# Fitting a nanobody to a ribosomal-protein-serine acetyltransferase

A surface that mixes aromatic rings, charged groups and backbone amides poses a chemical problem: a binder must cover the nonpolar patches while replacing the hydrogen bonds that polar groups would otherwise make with water. The target here, a ribosomal-protein-serine acetyltransferase from Gammaproteobacteria (possibly one domain of it), presented such a surface across helices, strands and loops.

Target sequence: MTETIKVSESLELHAVAESHVTPLYQLICKNKTWLQQSLNWPQFVQSEEDTRKTVQGNVMLHQRGYAKMFMIFKEDELIGVISFNRIEPLNKTAEIGYWLDESHPGAGDHFSGAAGIDSSLRSVW

Starting nanobody: QVQLVESGGGLVQAGGTLKLSCAASGSTFFILAMAWYRQAPGKQRELVASIISSGRTNYADSVKGRFTISKDNAENTLYLRMNSLKPEDTAVYYCKAFVLVAISGTDYWGQGTQVTVSS

In silico complex, binder last:
């Protein structure tokens, strides 16, 4: 059963699932150039199969509670990703971060308290 | 958490062959890419070859045609077959794994294995 979290009237979080592979790959490709300015992995996403492996792994982590990965939907359109990692190396803090489609930056206002493309929080992790 | 252990280095005459191995353990399912790097004395660490989870490979120009990277997914082991070795290939060779969990990417490194090519 797919876990869904309603954030606002127009925004929902959907737990990562196999059906997200194709639209997620397309979204990454659309945003690759600017995502590479802040993230170190977009260069490794060169085919849909690369995204499929990532999705399948995160479905497993989500089901087992090791990490929670959600697709961000505006109405029926996939516009980004938010994740909750239970990474507590030295001080027992969780990593919470997200990225959004370049054309939807206003949606980030709904994730107050989470790191957007905020490398400072991820650096601590 | 991923741990990487290299083996297979050693002393070899120019023109010889070596096969390096890198055994990965831990949370290996999330490895998106693996690579071999090398660092010669007084030089910066440089990429030698890489392989991504889909199987696509990339090589530094200096090793194309001589080196072959491969991965055994069942054993979680990365290989580098090095043919036609030259003295300038002398370096410590490091295995790297890039792990991506959700949006968080992390590099893991092995301790390295010495390759020495005598003239």
């Amino acid at each position: 059963m797919t876990e869904t979290i309603k954030v606002s009237e127009s925004l929902e979080l959907h737990a990562v699932a196999e059906s997200h592979v194709t639209p997620l790959y397309q979204l990454i490709c659309k945003n690759k150039t600017w995502l590479q300015q802040s993230l170190n992995w977009p260069q490794f996403v060169q085919s849909e199969e690369d995204t499929r492996k990532t999705v399948q792994g995160n479905v497993m982590l989500h089901q087992r509670g090791y990490a929670k990965m959600f697709m961000i939907f505006k109405e029926d359109e996939l516009i980004g990703v938010i994740s909750f990692n239970r990474i507590e190396p030295l001080n027992k803090t969780a990593e919470i971060g997200y990225w959004l489609d370049e054309s939807h930056p206003g949606a980030g206002d709904h994730f107050s308290g989470a790191a957007g493309i905020d490398s400072s929080l991820r650096s601590v992790w | 958490q991923v741990q990487l252990v290299e083996s297979g280095g050693g002393l070899v005459q120019a023109g010889g062959t070596l096969k390096l191995s890198c055994a990965a353990s831990g949370s290996t399912f999330f490895i998106l890419a693996m690579a071999w790097y090398r660092q010669a004395p007084g030089k910066q660490r440089e990429l030698v070859a890489s392989i991504i989870s889909s199987g696509r490979t990339n090589y530094a120009d200096s090793v194309k045609g001589r080196f072959t990277i491969s991965k055994d997914n069942a054993e979680n082991t990365l290989y580098l077959r090095m043919n036609s070795l030259k003295p300038e290939d002398t370096a410590v060779y490091y295995c790297k794994a890039f792990v991506l969990v959700a949006i968080s990417g992390t590099d893991y490194w092995g301790q390295g294995t010495q390759v020495t090519v005598s003239s």

Nothing was measured in a lab: all structures and outcomes were computed. Residues are numbered sequentially along each chain, not by an antibody scheme. Each round mutated the parent sequence, meaning the best nanobody so far, and was compared with it.

## The binding loops and the target's helices and strands

In round 1, F29D with A102G was predicted to favor complex formation relative to the starting nanobody, and both mutations were kept. The start had no reliable placement on the target. Now the backbone of G102 in CDR3 hydrogen-bonded to target N58, while D29 in CDR1 only grazed target M60. Losing a methyl group may have let CDR3 settle, although the two mutations were not separated.

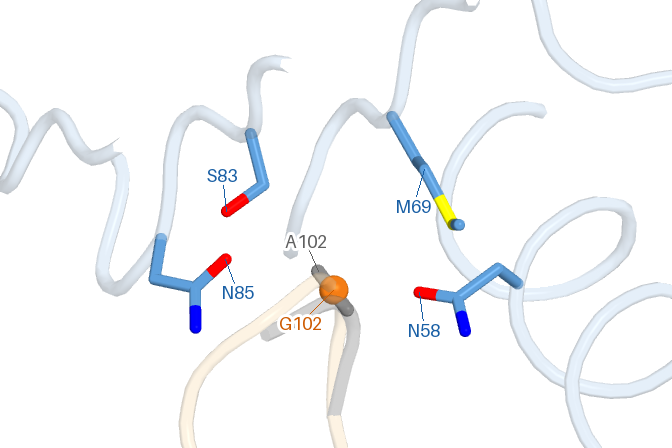
A102G beside target N58, M69, S83 and N85, with the old side chain gray, the new one orange and target residues blue. Throughout, dashed lines are the polar contacts of just the one model drawn; some don't hold up in repeat predictions, and the text doesn't count them.

In round 2, with R56L and S104L, the complex was expected to form far less readily, so the parent sequence stood. R56 in CDR2 had hydrogen-bonded to target Q46, and S104 in CDR3 had brushed target N85. Leucine side chains cannot hydrogen-bond, a plausible cost, but the variant could not be placed reliably enough to tell.

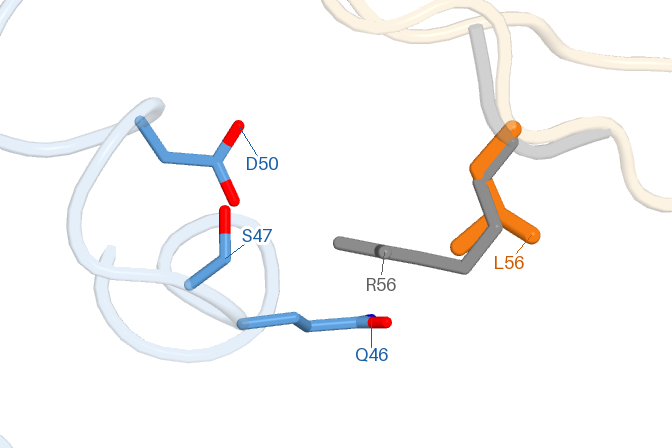
R56L, overlaid on the parent sequence's pose, near target Q46, S47 and D50.

In round 3, with F98W and I103Y, the modelled complex seemed more loosely bound, and the pair was dropped. In CDR3, F98 had rested on target N40, W41 and F44. I103 had nestled against target V81, G97, Y98 and W99, its backbone hydrogen-bonded to target W41 and S83. The pose became uncertain, and either larger side chain might have crowded its site.

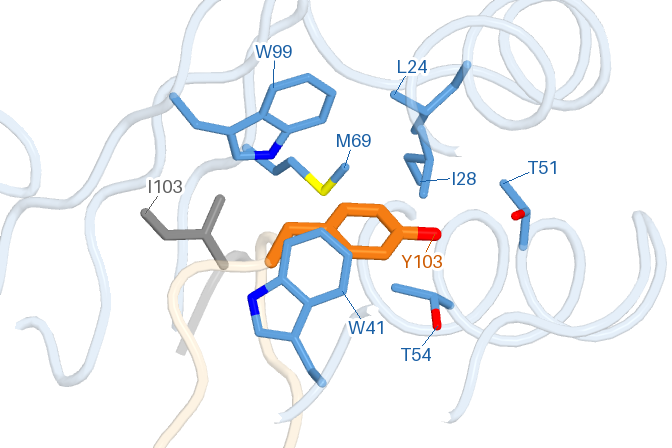
I103Y among target L24, I28, W41, M69 and W99.

In round 4, after F30L, the nanobody was predicted to bind tighter, and the mutation was carried forward. Leucine in CDR1 covered target G57 and L61, as phenylalanine had. Elsewhere, binder V101 gained packing against target N85, while binder S53 lost a backbone hydrogen bond to target K53 and binder K71 approached that like-charged lysine. The smaller side chain perhaps seated better on the helix, though these mixed changes gave no clear explanation.

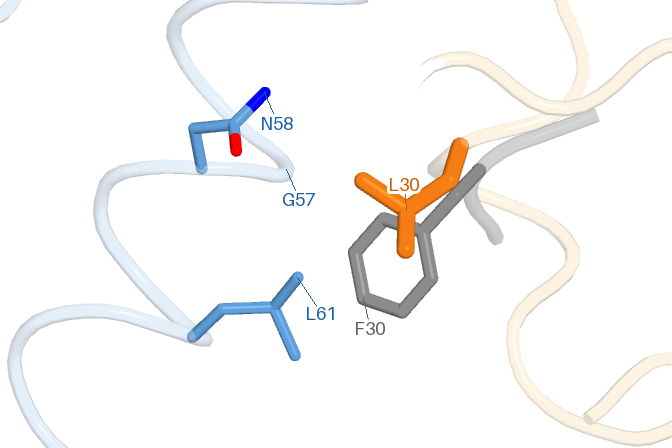
F30L beside target G57, N58 and L61.

## CDR3 residue 103 and the flanking loops

In round 5, the computed verdict on S54G with I103F was a large impairment, and neither was kept. G54 in CDR2 lost the backbone hydrogen bond that serine had made to target D50. F103 reached new partners, including target L24, I28 and M69, but gave up target G97, Y98 and the backbone bond to S83. Binder L100 also left target T54. Wider hydrophobic contact apparently did not repay these losses.

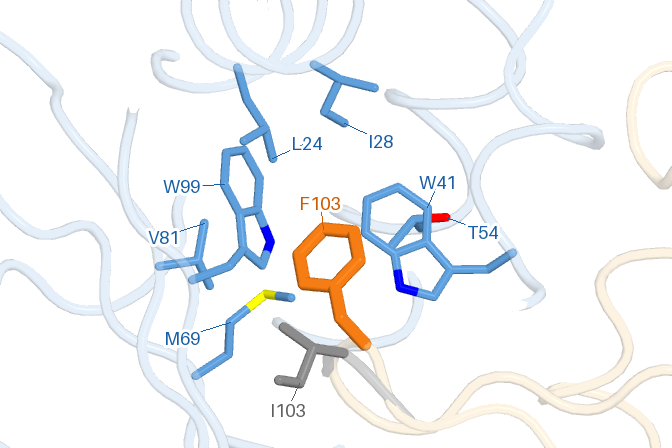
I103F among target L24, I28, W41, M69, V81 and W99.

In round 6, once L32F and I103R were introduced, the predicted interaction weakened sharply, and the parent sequence stayed. L32 in CDR1 had leaned on target F44, and I103 had occupied the largely nonpolar pocket by target V81 and W99. No dependable pose remained. Burying a charge there would probably be costly, though the added ring at 32 may also have contributed.

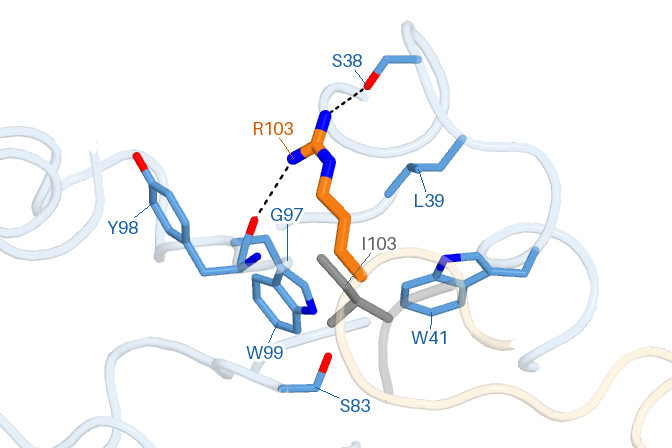
I103R near target W41, S83, G97, Y98 and W99.

## The helical face and the middle of CDR3

In round 7, D29S with V101A was predicted to strongly disfavor complex formation and was discarded. D29 had only skimmed target K53, G57 and M60, whereas V101 had packed against target L61 and N85 and made a backbone hydrogen bond to the latter. Trimming the valine therefore seemed the likelier cause, but the variant gave no trustworthy structure.

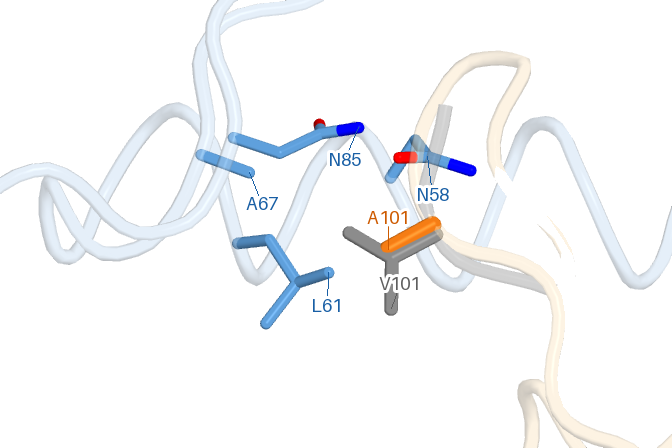
V101A beside target N58, L61, A67 and N85.

In round 8, with L32V and S54R, the complex was expected to form about as readily, and the parent sequence was retained. Valine preserved the contact with target F44. R54 lay against target D50 in place of serine's backbone hydrogen bond, forming no salt bridge, and binder I52 lost contact with target Q46. Both mutated positions appeared to allow some variation.

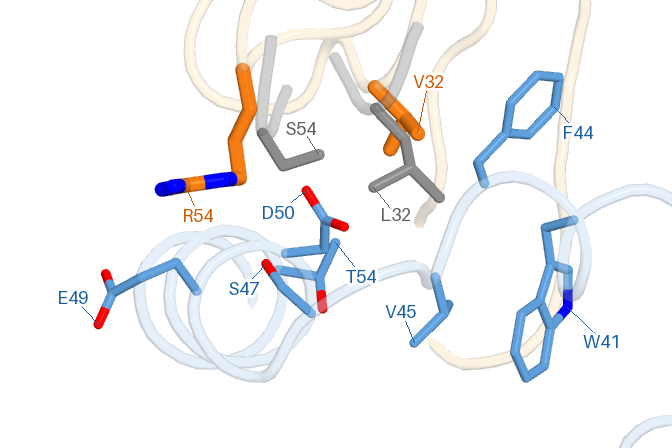
S54R and L32V with target W41, F44, E49, D50 and T54.

In round 9, with D29Y and L100F, the modelled complex seemed more loosely bound, so both were set aside. Y29 replaced a marginal contact with packing on target G57, M60 and R64, plus a hydrogen bond to that arginine. F100 kept leucine's partners, target W41 and T54. These contacts did not explain the decline; a poor fit at 100 could have masked a gain at 29.

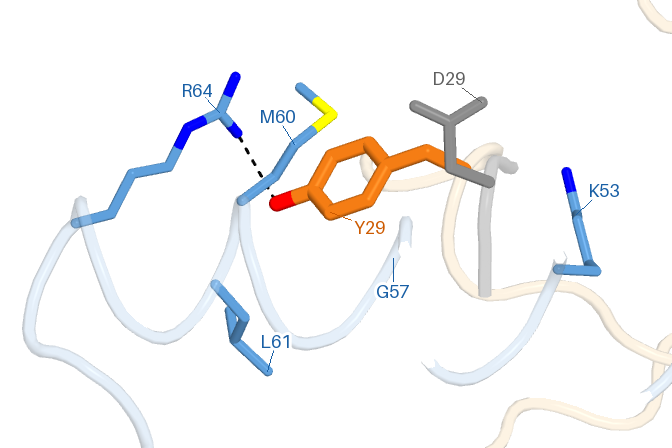
D29Y along target K53, G57, M60, L61 and R64.

In round 10, after G102S alone, the nanobody was predicted to bind far more loosely, and glycine stayed. Serine kept the backbone bond to target N58, touched target M69 and hydrogen-bonded to target S83. However, binder I103 lost its own backbone bond to that serine, while binder L100 and V101 lost packing on target T54 and N85, respectively. Even a small side chain seemed to dislodge its neighbors.

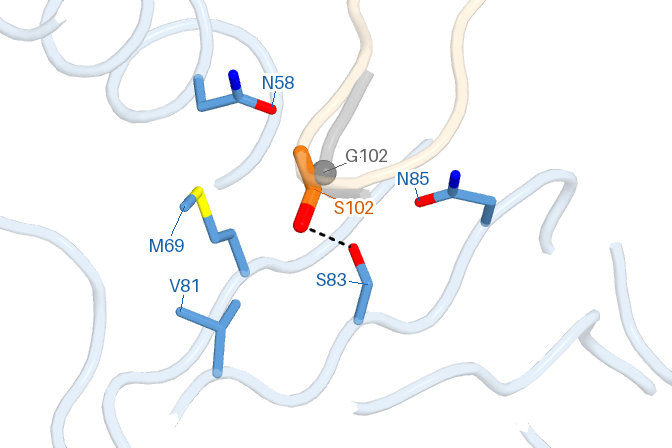
G102S among target N58, M69, V81, S83 and N85.

## CDR3 between target W41 and the strands

In round 11, the computed verdict on F98P was essentially no change, and it was not adopted. Proline retained target F44 but released target N40 and W41. Binder L32 gained contact with target W41 and T54, and binder L100 made a backbone hydrogen bond to target N58, which may have compensated.

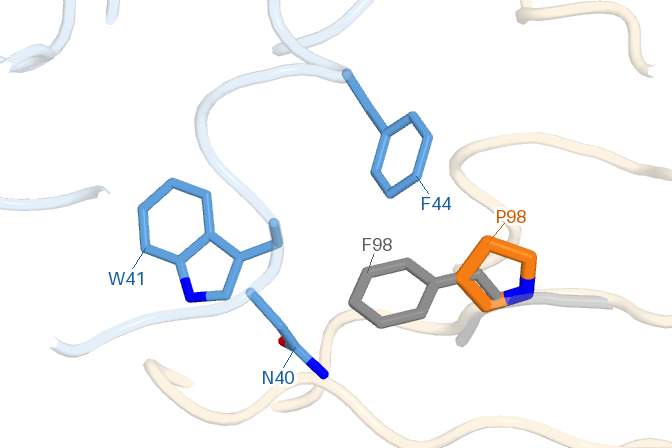
F98P beside target N40, W41 and F44.

In round 12, once F98L and S104R were introduced, the predicted interaction strengthened, and both entered the parent sequence. L98 kept the ring's partners, target N40, W41 and F44. Where serine had hardly reached the target, R104 formed a salt bridge with target E95. Binder G105 gained a backbone bond to target N40, although packing on target N85 and Y98 was lost. Charge pairing and a better fit at 98 were both plausible contributors.

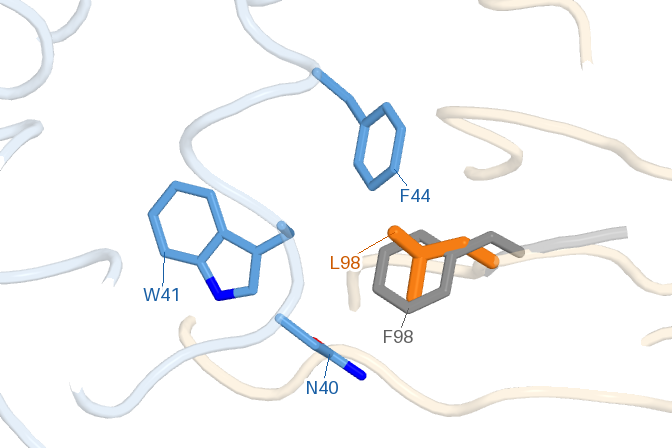
F98L beside target N40, W41 and F44.

In round 13, V101L with I103L was predicted to strongly disfavor the complex and was dropped. L101 added packing on target A67 and N85, and L103 reached target Y98, but the backbone bond from 103 to target S83 disappeared. Binder R104 also neared the like-charged target R86. Valine and isoleucine are β-branched and favor an extended backbone, which leucine may have supported less well.

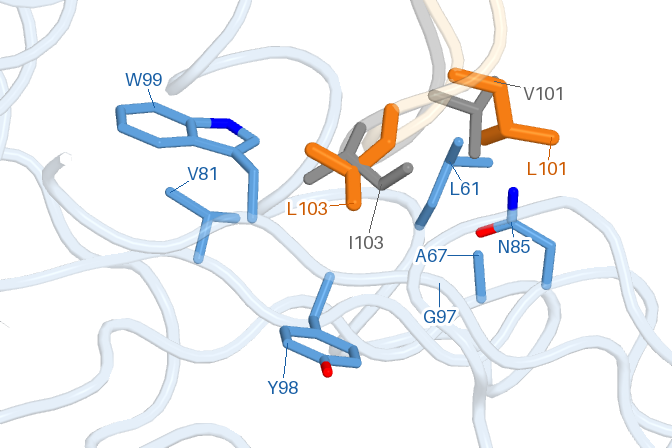
I103L and V101L with target L61, A67, V81, N85, Y98 and W99.

In round 14, with V101Q and G102L, the complex was expected to form far less readily, leaving the parent sequence unchanged. Glutamine put a polar amide where valine had met target L61, and leucine added bulk where glycine had bonded to target N58. No convincing pose emerged. Crowding at 102 would agree with round 10, although either mutation could have done harm.

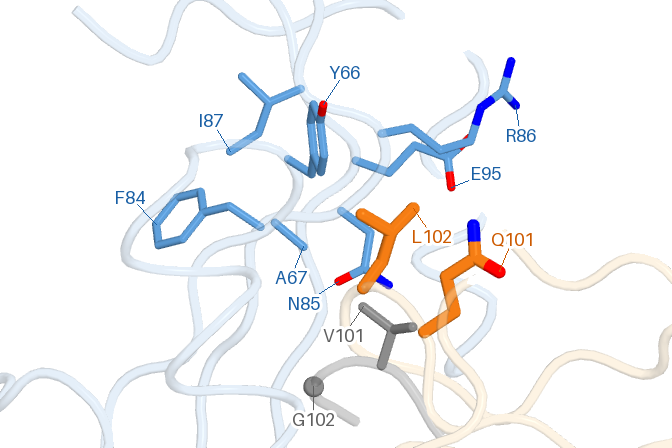
G102L and V101Q, overlaid on the parent sequence's pose, near target A67, F84, N85, R86 and E95.

## CDR1 beside target M60

In round 15, with D29F, the modelled complex seemed more tightly bound, and this return to the starting residue was kept. Aspartate had merely grazed target K53, whereas phenylalanine covered target G57, M60 and L61, a nonpolar patch where the glycine presumably left room for a ring. Binder I103 also regained target Y98. In hindsight, A102G probably drove the gain in round 1.

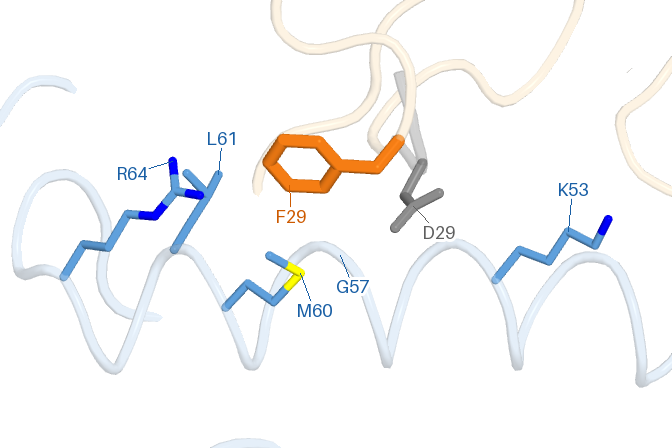
D29F along target K53, G57, M60, L61 and R64.

## The CDR3 base beside target N40

In round 16, after D107P, the nanobody was predicted to bind more loosely, and aspartate stayed. Both residues made only glancing contact with target N40, and binder L32 gained packing on target W41, so the contacts offered no explanation. Proline may have constrained the loop's base unfavorably.

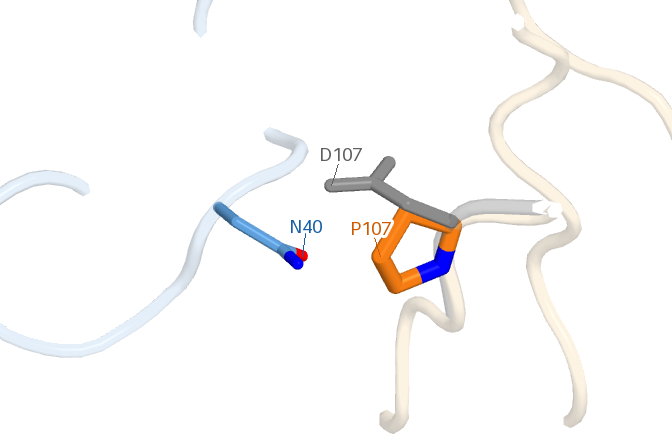
D107P beside target N40.

In round 17, the computed verdict on L98F was a large impairment, so leucine was retained. Both side chains touched target N40, W41 and F44, while binder L32 and S53 gained contact with target D50 and K53, respectively. The ring perhaps shifted the neighboring loops, though no lost contact explained the result. This reversal showed that L98 mattered in this background, leaving the separate contribution of R104 unknown.

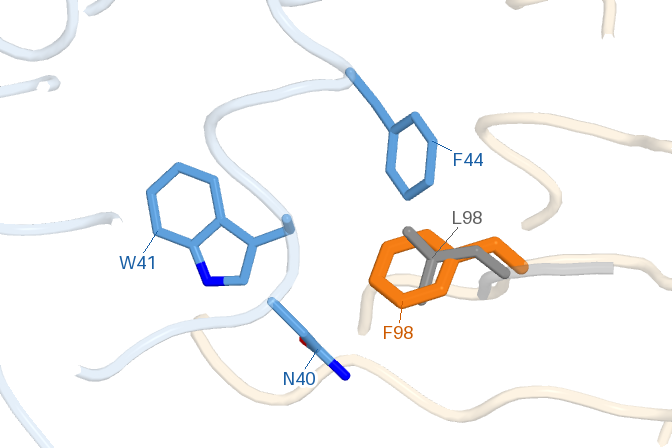
L98F beside target N40, W41 and F44.

## The whole interface

The best design came from round 15. It carried F30L, F98L, A102G and S104R, had a confidently modelled interface, and was predicted to bind far better than the start.

Final nanobody: QVQLVESGGGLVQAGGTLKLSCAASGSTFLILAMAWYRQAPGKQRELVASIISSGRTNYADSVKGRFTISKDNAENTLYLRMNSLKPEDTAVYYCKALVLVGIRGTDYWGQGTQVTVSS

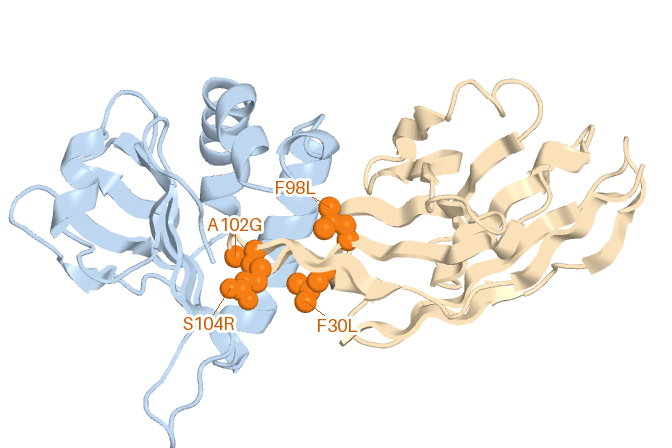
The final complex, with the target pale blue, the binder pale orange and side chains that differ from the start as orange spheres.

The predictions favored a CDR3 that hydrogen-bonded through its backbone to target N40, W41, N58, S83 and N85, with glycine at 102 between β-branched V101 and I103. Around that core they favored leucine over phenylalanine at 98 and 30, and phenylalanine over aspartate at 29, against the target's nonpolar helical patch. The preferred design also set L100 against target W41, R104 against target E95, and the small polar S53 and S54 against target D50, while positions 32 and 54 showed some tolerance.

The predictions argued against a side chain at 102 and proline at 107. Every replacement of V101 or I103 also fared worse, though always alongside another mutation. Extra contacts were a poor guide: variants that gained packing but lost the backbone bond to target S83 were consistently predicted to bind far more weakly.